The starting design was a 70-residue minibinder that sat against a GNAT-family acetyltransferase from Paenibacillus (the target sequence may be just one domain of that protein).

Target: MDIVRLKPSQWLQWRSRLVSFAKRFGDRRLTAGGLHALQHAGDPLQGVASSTITVAIAHEAGKLIGFAFAKEAGEAACVIAVRPEARGHGVGRKLIAELIEACDGSLCCFVACDNAASMQLFFRAGLKAVGLHTGPTGKPTLRFETDGFKKNPDVQQPSLPVKEANAWQSPC

Starting binder: NSMKNIEFVLDEREAFLFMAAVAAQEKETFEEFVKKLPNKEDREILRRLRKKYPELFKMMFEFFKKLFKR

Folding the sequences together gives this model.
């Protein structure tokens, strides 16, 4: 099994395939906001100087096994999907490690508190739970961060009290 | 409106113990739950977390009640 980062030029070629994969293997945890971010990834974004998209795929013998997607080091979106038969074999952790490396050691993700599998995944990838937010469905949602997370000074913390924040659930 | 600006750091063991303790408060007190835990280190962790992050426990328990009890 190989982990590969997609070049920015490859994202539009892969987008529909990754969206379909996330819908199929998202385990009903893919939020509308996460799906929207995936479907519009690589579109021109007005006024977003730090809109960096990172995509890592896991493949074996030409078969897509899983992928991970982060926008703005996870502040705007963080989506991970792995085939059910490949779960529990460290694929999700390797994908997250690739995202962390691509984001210069800084990654964050928002995980609903009832999503134990995703919480375990992010903890075992080395992140810590450091914030409590209201998710888009009203669920208590934990913010996970890498140690020493460096916030972009041009981006405000998205934990808004009354409006939906972009909260993502990982199917891992 | 109520869930912002709580700062804390939890690792995996702390987070799952915390979530279990919050959920148990519908049926029993925090201390009743802690005393039932078979692992001494788990009991010590929860007591430290309660002292270190009292506002987190209060807000999460209130959130849990609103979300699932209505």
């Amino acid at each position: 099994m190989d982990i590969v980062r997609l070049k920015p030029s490859q994202w539009l070629q892969w987008r529909s395939r990754l969206v379909s994969f996330a819908k199929r293997f998202g385990d009903r945890r893919l939020t509308a906001g996460g799906l929207h971010a995936l479907q519009h990834a690589g579109d021109p974004l007005q006024g977003v100087a730090s809109s960096t998209i990172t995509v890592a795929i896991a493949h074996e013998a030409g078969k897509l096994i899983g992928f991970a997607f982060a926008k703005e080091a996870g502040e705007a979106a963080c989506v991970i999907a792995v085939r059910p038969e490949a779960r529990g074999h460290g694929v999700g952790r390797k994908l997250i490690a690739e995202l962390i490396e691509a984001c210069d050691g800084s990654l964050c993700c928002f995980v609903a508190c009832d999503n134990a599998a995703s919480m375990q995944l992010f903890f075992r990838a080395g992140l810590k739970a450091v914030g409590l937010h209201t998710g888009p469905t009203g669920k208590p949602t934990l913010r996970f961060e890498t140690d020493g997370f460096k916030k972009n000074p041009d981006v405000q913390q998205p934990s808004l009290p009354v409006k939906e924040a972009n909260a993502w659930q990982s199917p891992c | 409106n109520s869930m912002k600006n709580i700062e804390f750091v939890l690792d995996e063991r702390e987070a799952f113990l915390f979530m279990a303790a919050v959920a148990a408060q519908e049926k029993e007190t925090f201390e009743e739950f802690v005393k039932k835990l078979p692992n001494k280190e788990d009991r010590e962790i929860l007591r430290r977390l309660r002292k270190k992050y009292p506002e987190l426990f209060k807000m999460m328990f209130e959130f849990f009640k609103k979300l699932f009890k209505r």

The binder's N-terminal loop ran along the target strand from Lys128 to Leu132, with a backbone hydrogen bond between binder Leu10 and target Ala129. Its first helix leaned on the target helix carrying Met119, Phe123 and Arg124, while its fourth reached target Leu132 and Pro140.

All structures and binding outcomes here were computed, and none was measured. Each candidate was one change to the parent, meaning the best design so far.

## Candidate 1: Glu12→Arg

Glu12, in the binder's first helix, rested against target Phe123 and formed a salt bridge with Arg124. With Glu12→Arg introduced, what we saw was looser predicted binding. No reliable pose emerged, so the new contacts were unknown. The likely problem was that reversing the charge replaced an attraction to Arg124 with a repulsion.

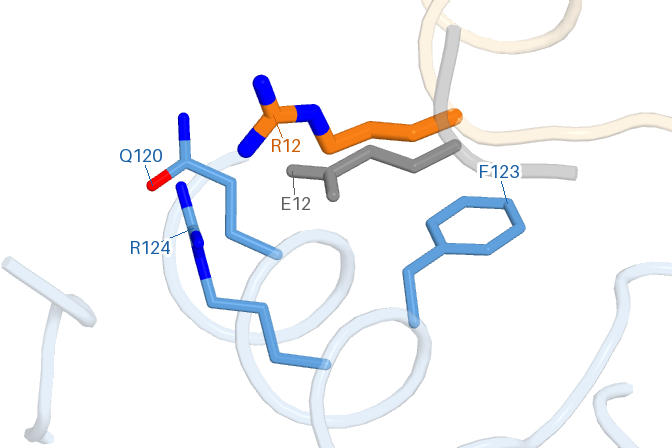
Glu12→Arg beside target Gln120, Phe123 and Arg124, with the old side chain in gray, the new one in orange and target residues in blue. These views use one predicted model apiece and draw its polar contacts as dashes; the text counts only contacts that most of the models share.

## Candidate 2: Phe8→Leu

Binder Phe8 lay in the loop, covering target Ala129 through Leu132 and reaching Leu142. The Phe8→Leu variant was predicted to bind about as tightly as the parent, which stayed in place.

Leucine lost Leu132 and Leu142 but made a backbone hydrogen bond with target Val130. Binder Asn5 and Ile6 also gained hydrogen bonds, to target His133 and Leu132 respectively. Better pairing along the strand may have offset the smaller side chain.

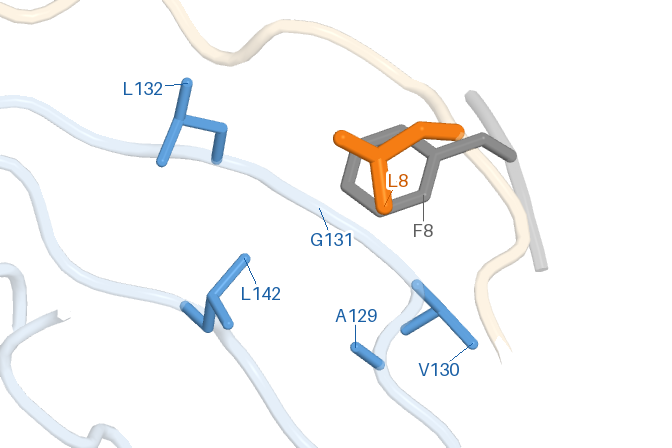
Phe8→Leu with target Ala129 through Leu132 and Leu142.

## Candidate 3: Glu12→Trp

This change put a bulky aromatic in place of the binder glutamate that met target Phe123 and Arg124. Basically, Glu12→Trp pushed predicted binding sharply downward. The complex could not be modelled with confidence. Tryptophan cannot form the salt bridge, and its double ring may also have been hard to accommodate.

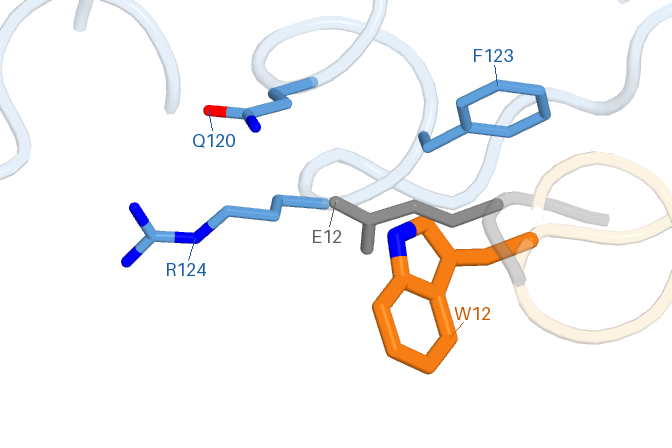
Glu12→Trp near target Gln120, Phe123 and Arg124.

## Candidate 4: Ala15→Tyr

Ala15, about a turn further along the binder's first helix, touched only target Phe123. Once Ala15→Tyr was in the sequence, predicted affinity was much higher, and this candidate became the parent.

The tyrosine reached target Met119, Phe123 and Leu142. Its ring probably filled a hydrophobic space between the target's helix and strands that a methyl group had left open. The gain came even though binder Met3 let go of target Leu132, and binder Phe16 of Ala116 and Gln120.

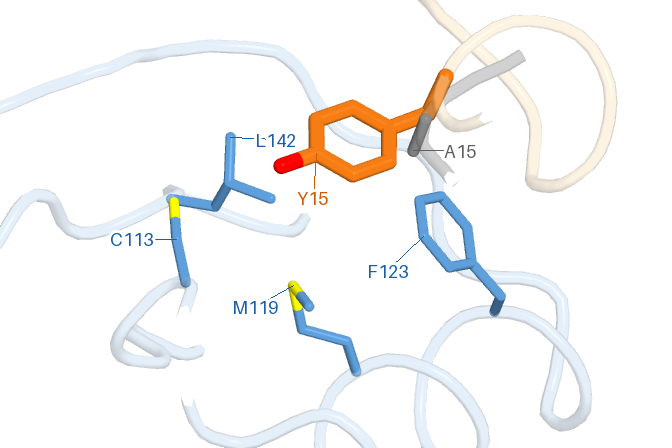
Ala15→Tyr among target Cys113, Met119, Phe123 and Leu142.

## Candidate 5: Phe64→Leu

In the new parent, Phe64 of the binder's fourth helix lay against target Leu132 and Pro140. The Phe64→Leu change decreased the binder's predicted affinity. Leucine made no consistent contact with the target, which suggested that the position needed the ring's reach as well as hydrophobic character.

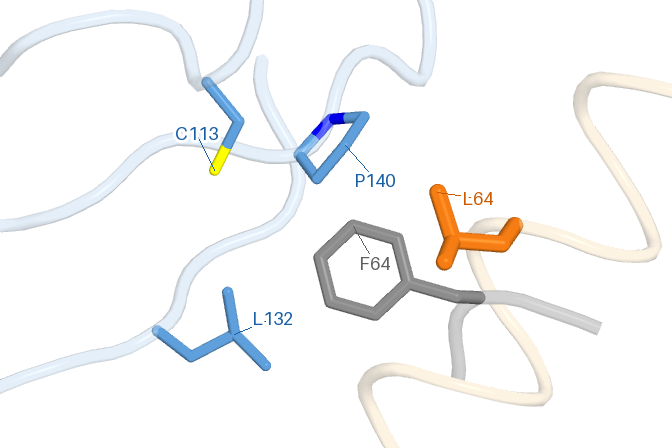
Phe64→Leu near target Cys113, Leu132 and Pro140.

## Candidate 6: Phe8→Leu with Tyr15

In this parent, binder Phe8 covered target Ala129 through Leu132. When Phe8→Leu was introduced here, the modelled binding was far looser.

Leucine again hydrogen-bonded to Val130 through its backbone, but it lost Leu132, as did binder Phe63, and binder Val9 left target Lys128. The new bonds from Asn5 and Ile6 seen in candidate 2 were not gained this time, so there may have been less to compensate for the missing ring.

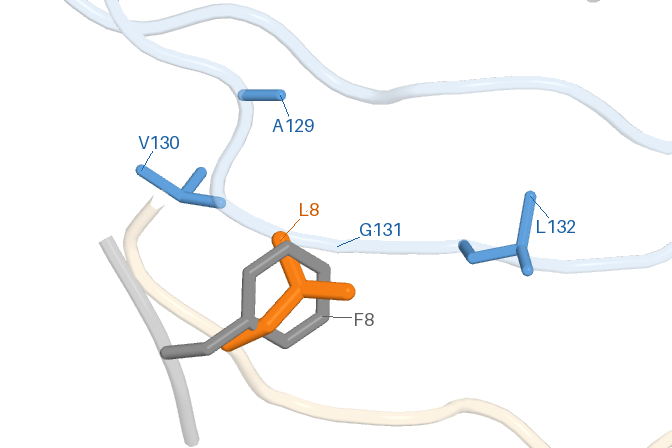
Phe8→Leu in the Tyr15 parent, with target Ala129 through Leu132.

## Candidate 7: Glu12→Tyr

Binder Glu12 still touched target Phe123 and paired with Arg124. The complex with the Glu12→Tyr variant was computed to hold together less tightly than the parent's.

Tyrosine settled against target Gln120 and Phe123, but the salt bridge was gone. Arginine, tryptophan and tyrosine had all removed the negative charge and all lowered predicted binding, pointing to the Arg124 pairing as this position's main contribution.

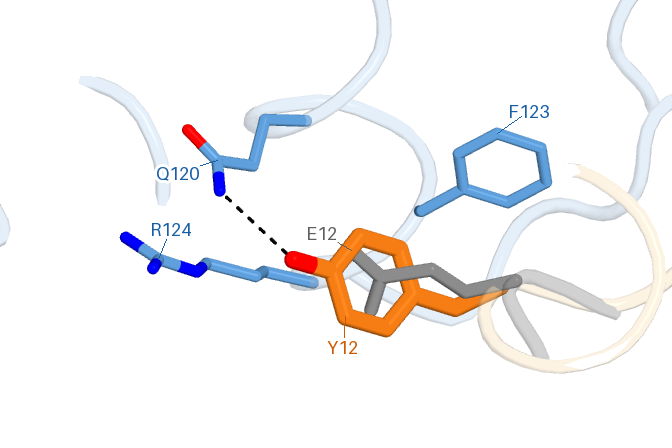
Glu12→Tyr next to target Gln120, Phe123 and Arg124.

## Candidate 8: Asp11→Tyr

Asp11, just before the binder's first helix, sat against target Lys128. Asp11→Tyr drove predicted binding steeply downward.

Tyrosine kept the Lys128 contact and added a hydrogen bond to target Asp147, while binder Leu67 lost target Pro140. Those contacts did not explain so large a drop. Possibly the negative charge suited the nearby lysine, or the aspartate capped the binder's helix, as aspartates often do.

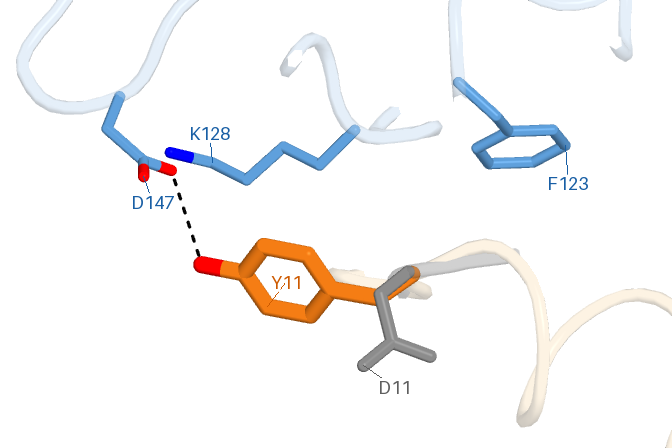
Asp11→Tyr with target Phe123, Lys128 and Asp147.

## Candidate 9: Phe8→Tyr

This change added a hydroxyl to the binder ring lying over target Ala129 through Leu132. With Phe8→Tyr in the sequence, expected affinity was much lower, and the binder's placement became uncertain. One plausible reading was that the snug, largely nonpolar site offered the hydroxyl neither room nor a hydrogen-bond partner.

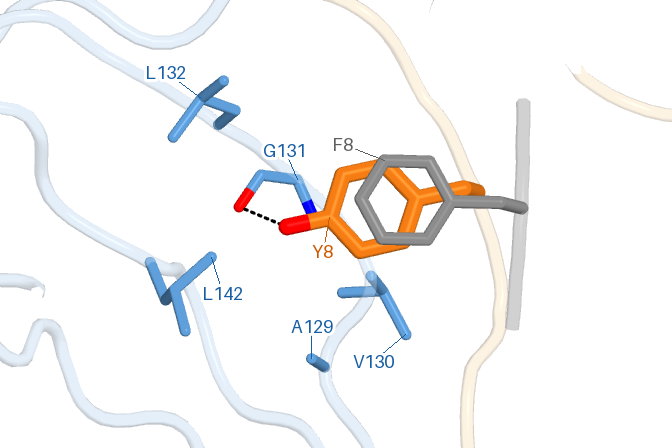
Phe8→Tyr with target Ala129 through Leu132 and Leu142.

## Candidate 10: Asn5→Pro

Asn5, early in the binder's loop, had no lasting contact with the target. The Asn5→Pro change increased the binder's predicted affinity, and this candidate became the parent, carrying both Pro5 and Tyr15.

Proline nestled against target Leu160, adding a small hydrophobic contact. Because proline restricts the backbone, it may also have steadied the loop leading into the strand pairing.

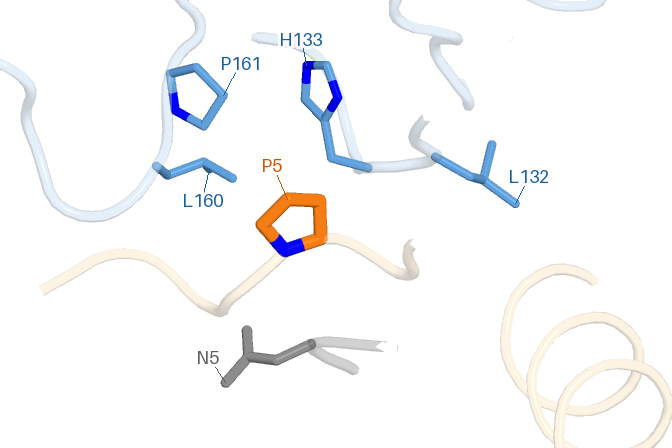
Asn5→Pro near target Leu132, His133, Leu160 and Pro161, with the old binder overlaid on the new pose.

## Candidate 11: Tyr15→Leu

In this parent, binder Tyr15 contacted target Phe123 and Leu142. Introducing Tyr15→Leu gave far looser predicted binding.

Leucine touched only Phe123, just as alanine had. The salt bridge from binder Glu12 to target Arg124 also disappeared, and binder Leu56 and Met59 replaced Ile6 and Phe64 on target Leu132. A side chain long enough to reach Leu142 seemed to help seat the whole binder.

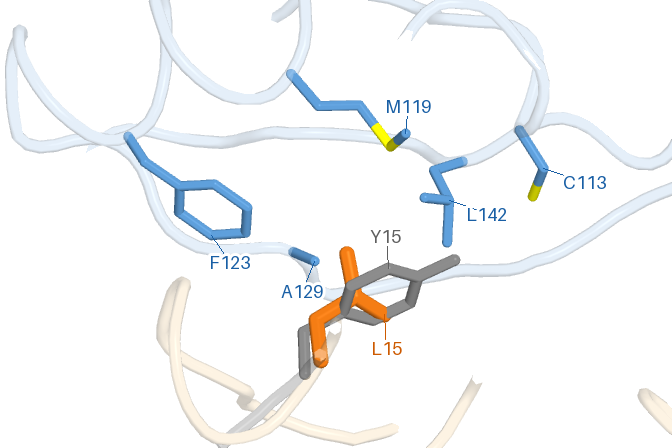
Tyr15→Leu among target Cys113, Met119, Phe123, Ala129 and Leu142.

## Candidate 12: Leu67→Val

Leu67, near the end of the binder's fourth helix, touched target Pro140. The Leu67→Val variant was modelled as binding about as tightly as the parent and was not carried forward. Valine still reached Pro140, so a smaller hydrophobic group apparently sufficed at this edge.

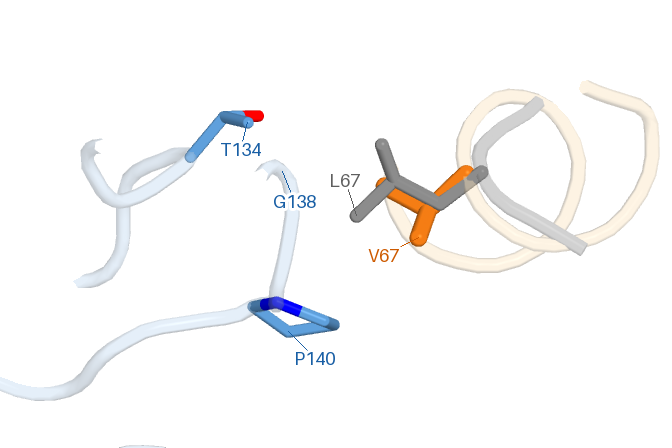
Leu67→Val near target Thr134, Gly138 and Pro140.

## Candidate 13: Met60→Leu

Met60, in the same binder helix, leaned on target Leu132. Basically, Met60→Leu left predicted binding about where it was, and the parent was kept. Leucine only grazed Leu132, and binder Ile6 lost its packing there. Binder Phe8, Phe63 and Phe64 still covered that residue, which may have softened the loss.

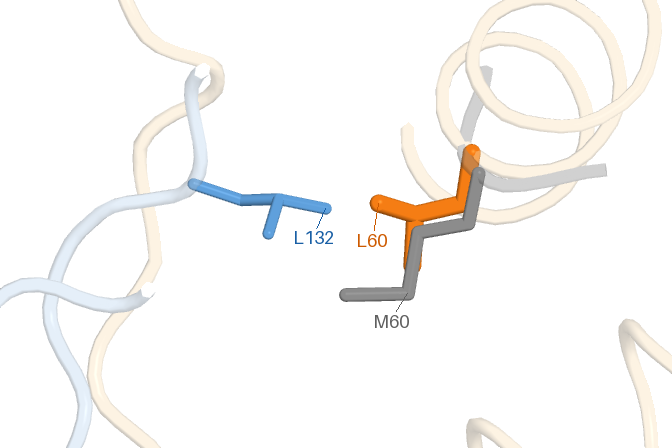
Met60→Leu beside target Leu132.

## Candidate 14: Phe8→Leu with Pro5 and Tyr15

Binder Phe8 now spanned target Ala129 through Leu132 plus Leu142, and already had the backbone hydrogen bond to Val130. Once Phe8→Leu was in this sequence, predicted affinity was much lower.

Leucine kept that bond but touched only Ala129 and Val130, and binder Phe63 and Phe64 lost target His133 and Leu132 respectively. With the strand already paired, shrinking the ring probably cost packing and brought little in return, unlike in the starting design.

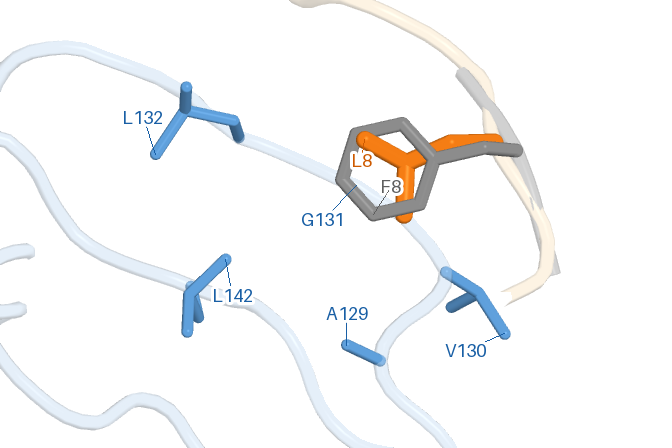
Phe8→Leu in the Pro5 and Tyr15 parent, with target Ala129 through Leu132 and Leu142.

## Candidate 15: Ile6→Val

Ile6, in the binder's loop, met target Leu132 through both packing and a backbone hydrogen bond. The Ile6→Val change reduced the binder's computed affinity.

Valine merely brushed target Val130, while binder Phe8 lost its Val130 hydrogen bond and its Leu142 contact. Isoleucine's extra carbon likely helped hold the loop against the strand.

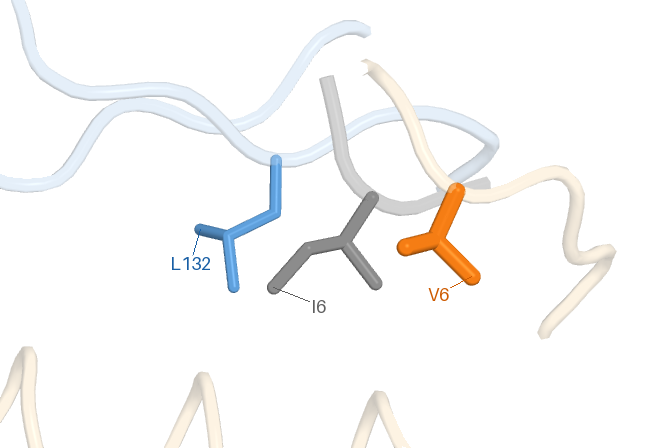
Ile6→Val beside target Leu132.

## The best design and what the predictions favored

The best design was candidate 10, carrying Ala15→Tyr and Asn5→Pro. It had a confidently modelled interface and was predicted to bind far better than the start.

Final binder: NSMKPIEFVLDEREYFLFMAAVAAQEKETFEEFVKKLPNKEDREILRRLRKKYPELFKMMFEFFKKLFKR

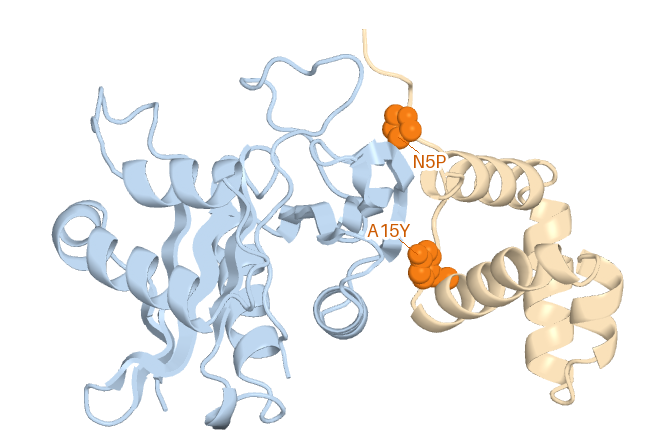
The final complex, with the target in pale blue, the binder in pale orange and the changed side chains, Pro5 and Tyr15, as orange spheres.

The predictions favored a binder loop paired with the target strand, with backbone hydrogen bonds from binder Ile6, Phe8 and Leu10 to target Leu132, Val130 and Ala129. Proline suited binder position 5, beside target Leu160. Aromatic rings did best at three binder positions: phenylalanine at 8 over the strand, tyrosine at 15 against target Phe123 and Leu142, and phenylalanine at 64 against target Leu132 and Pro140. Acidic residues were preferred at binder positions 11 and 12, facing target Lys128 and Arg124, while 60 and 67 tolerated the other hydrophobic residues tried.

The changes to avoid, by these predictions, were trading either acid for an aromatic, reversing the charge at 12, adding a hydroxyl at 8, and shrinking Ile6, Tyr15, Phe64 or, once Tyr15 was present, Phe8.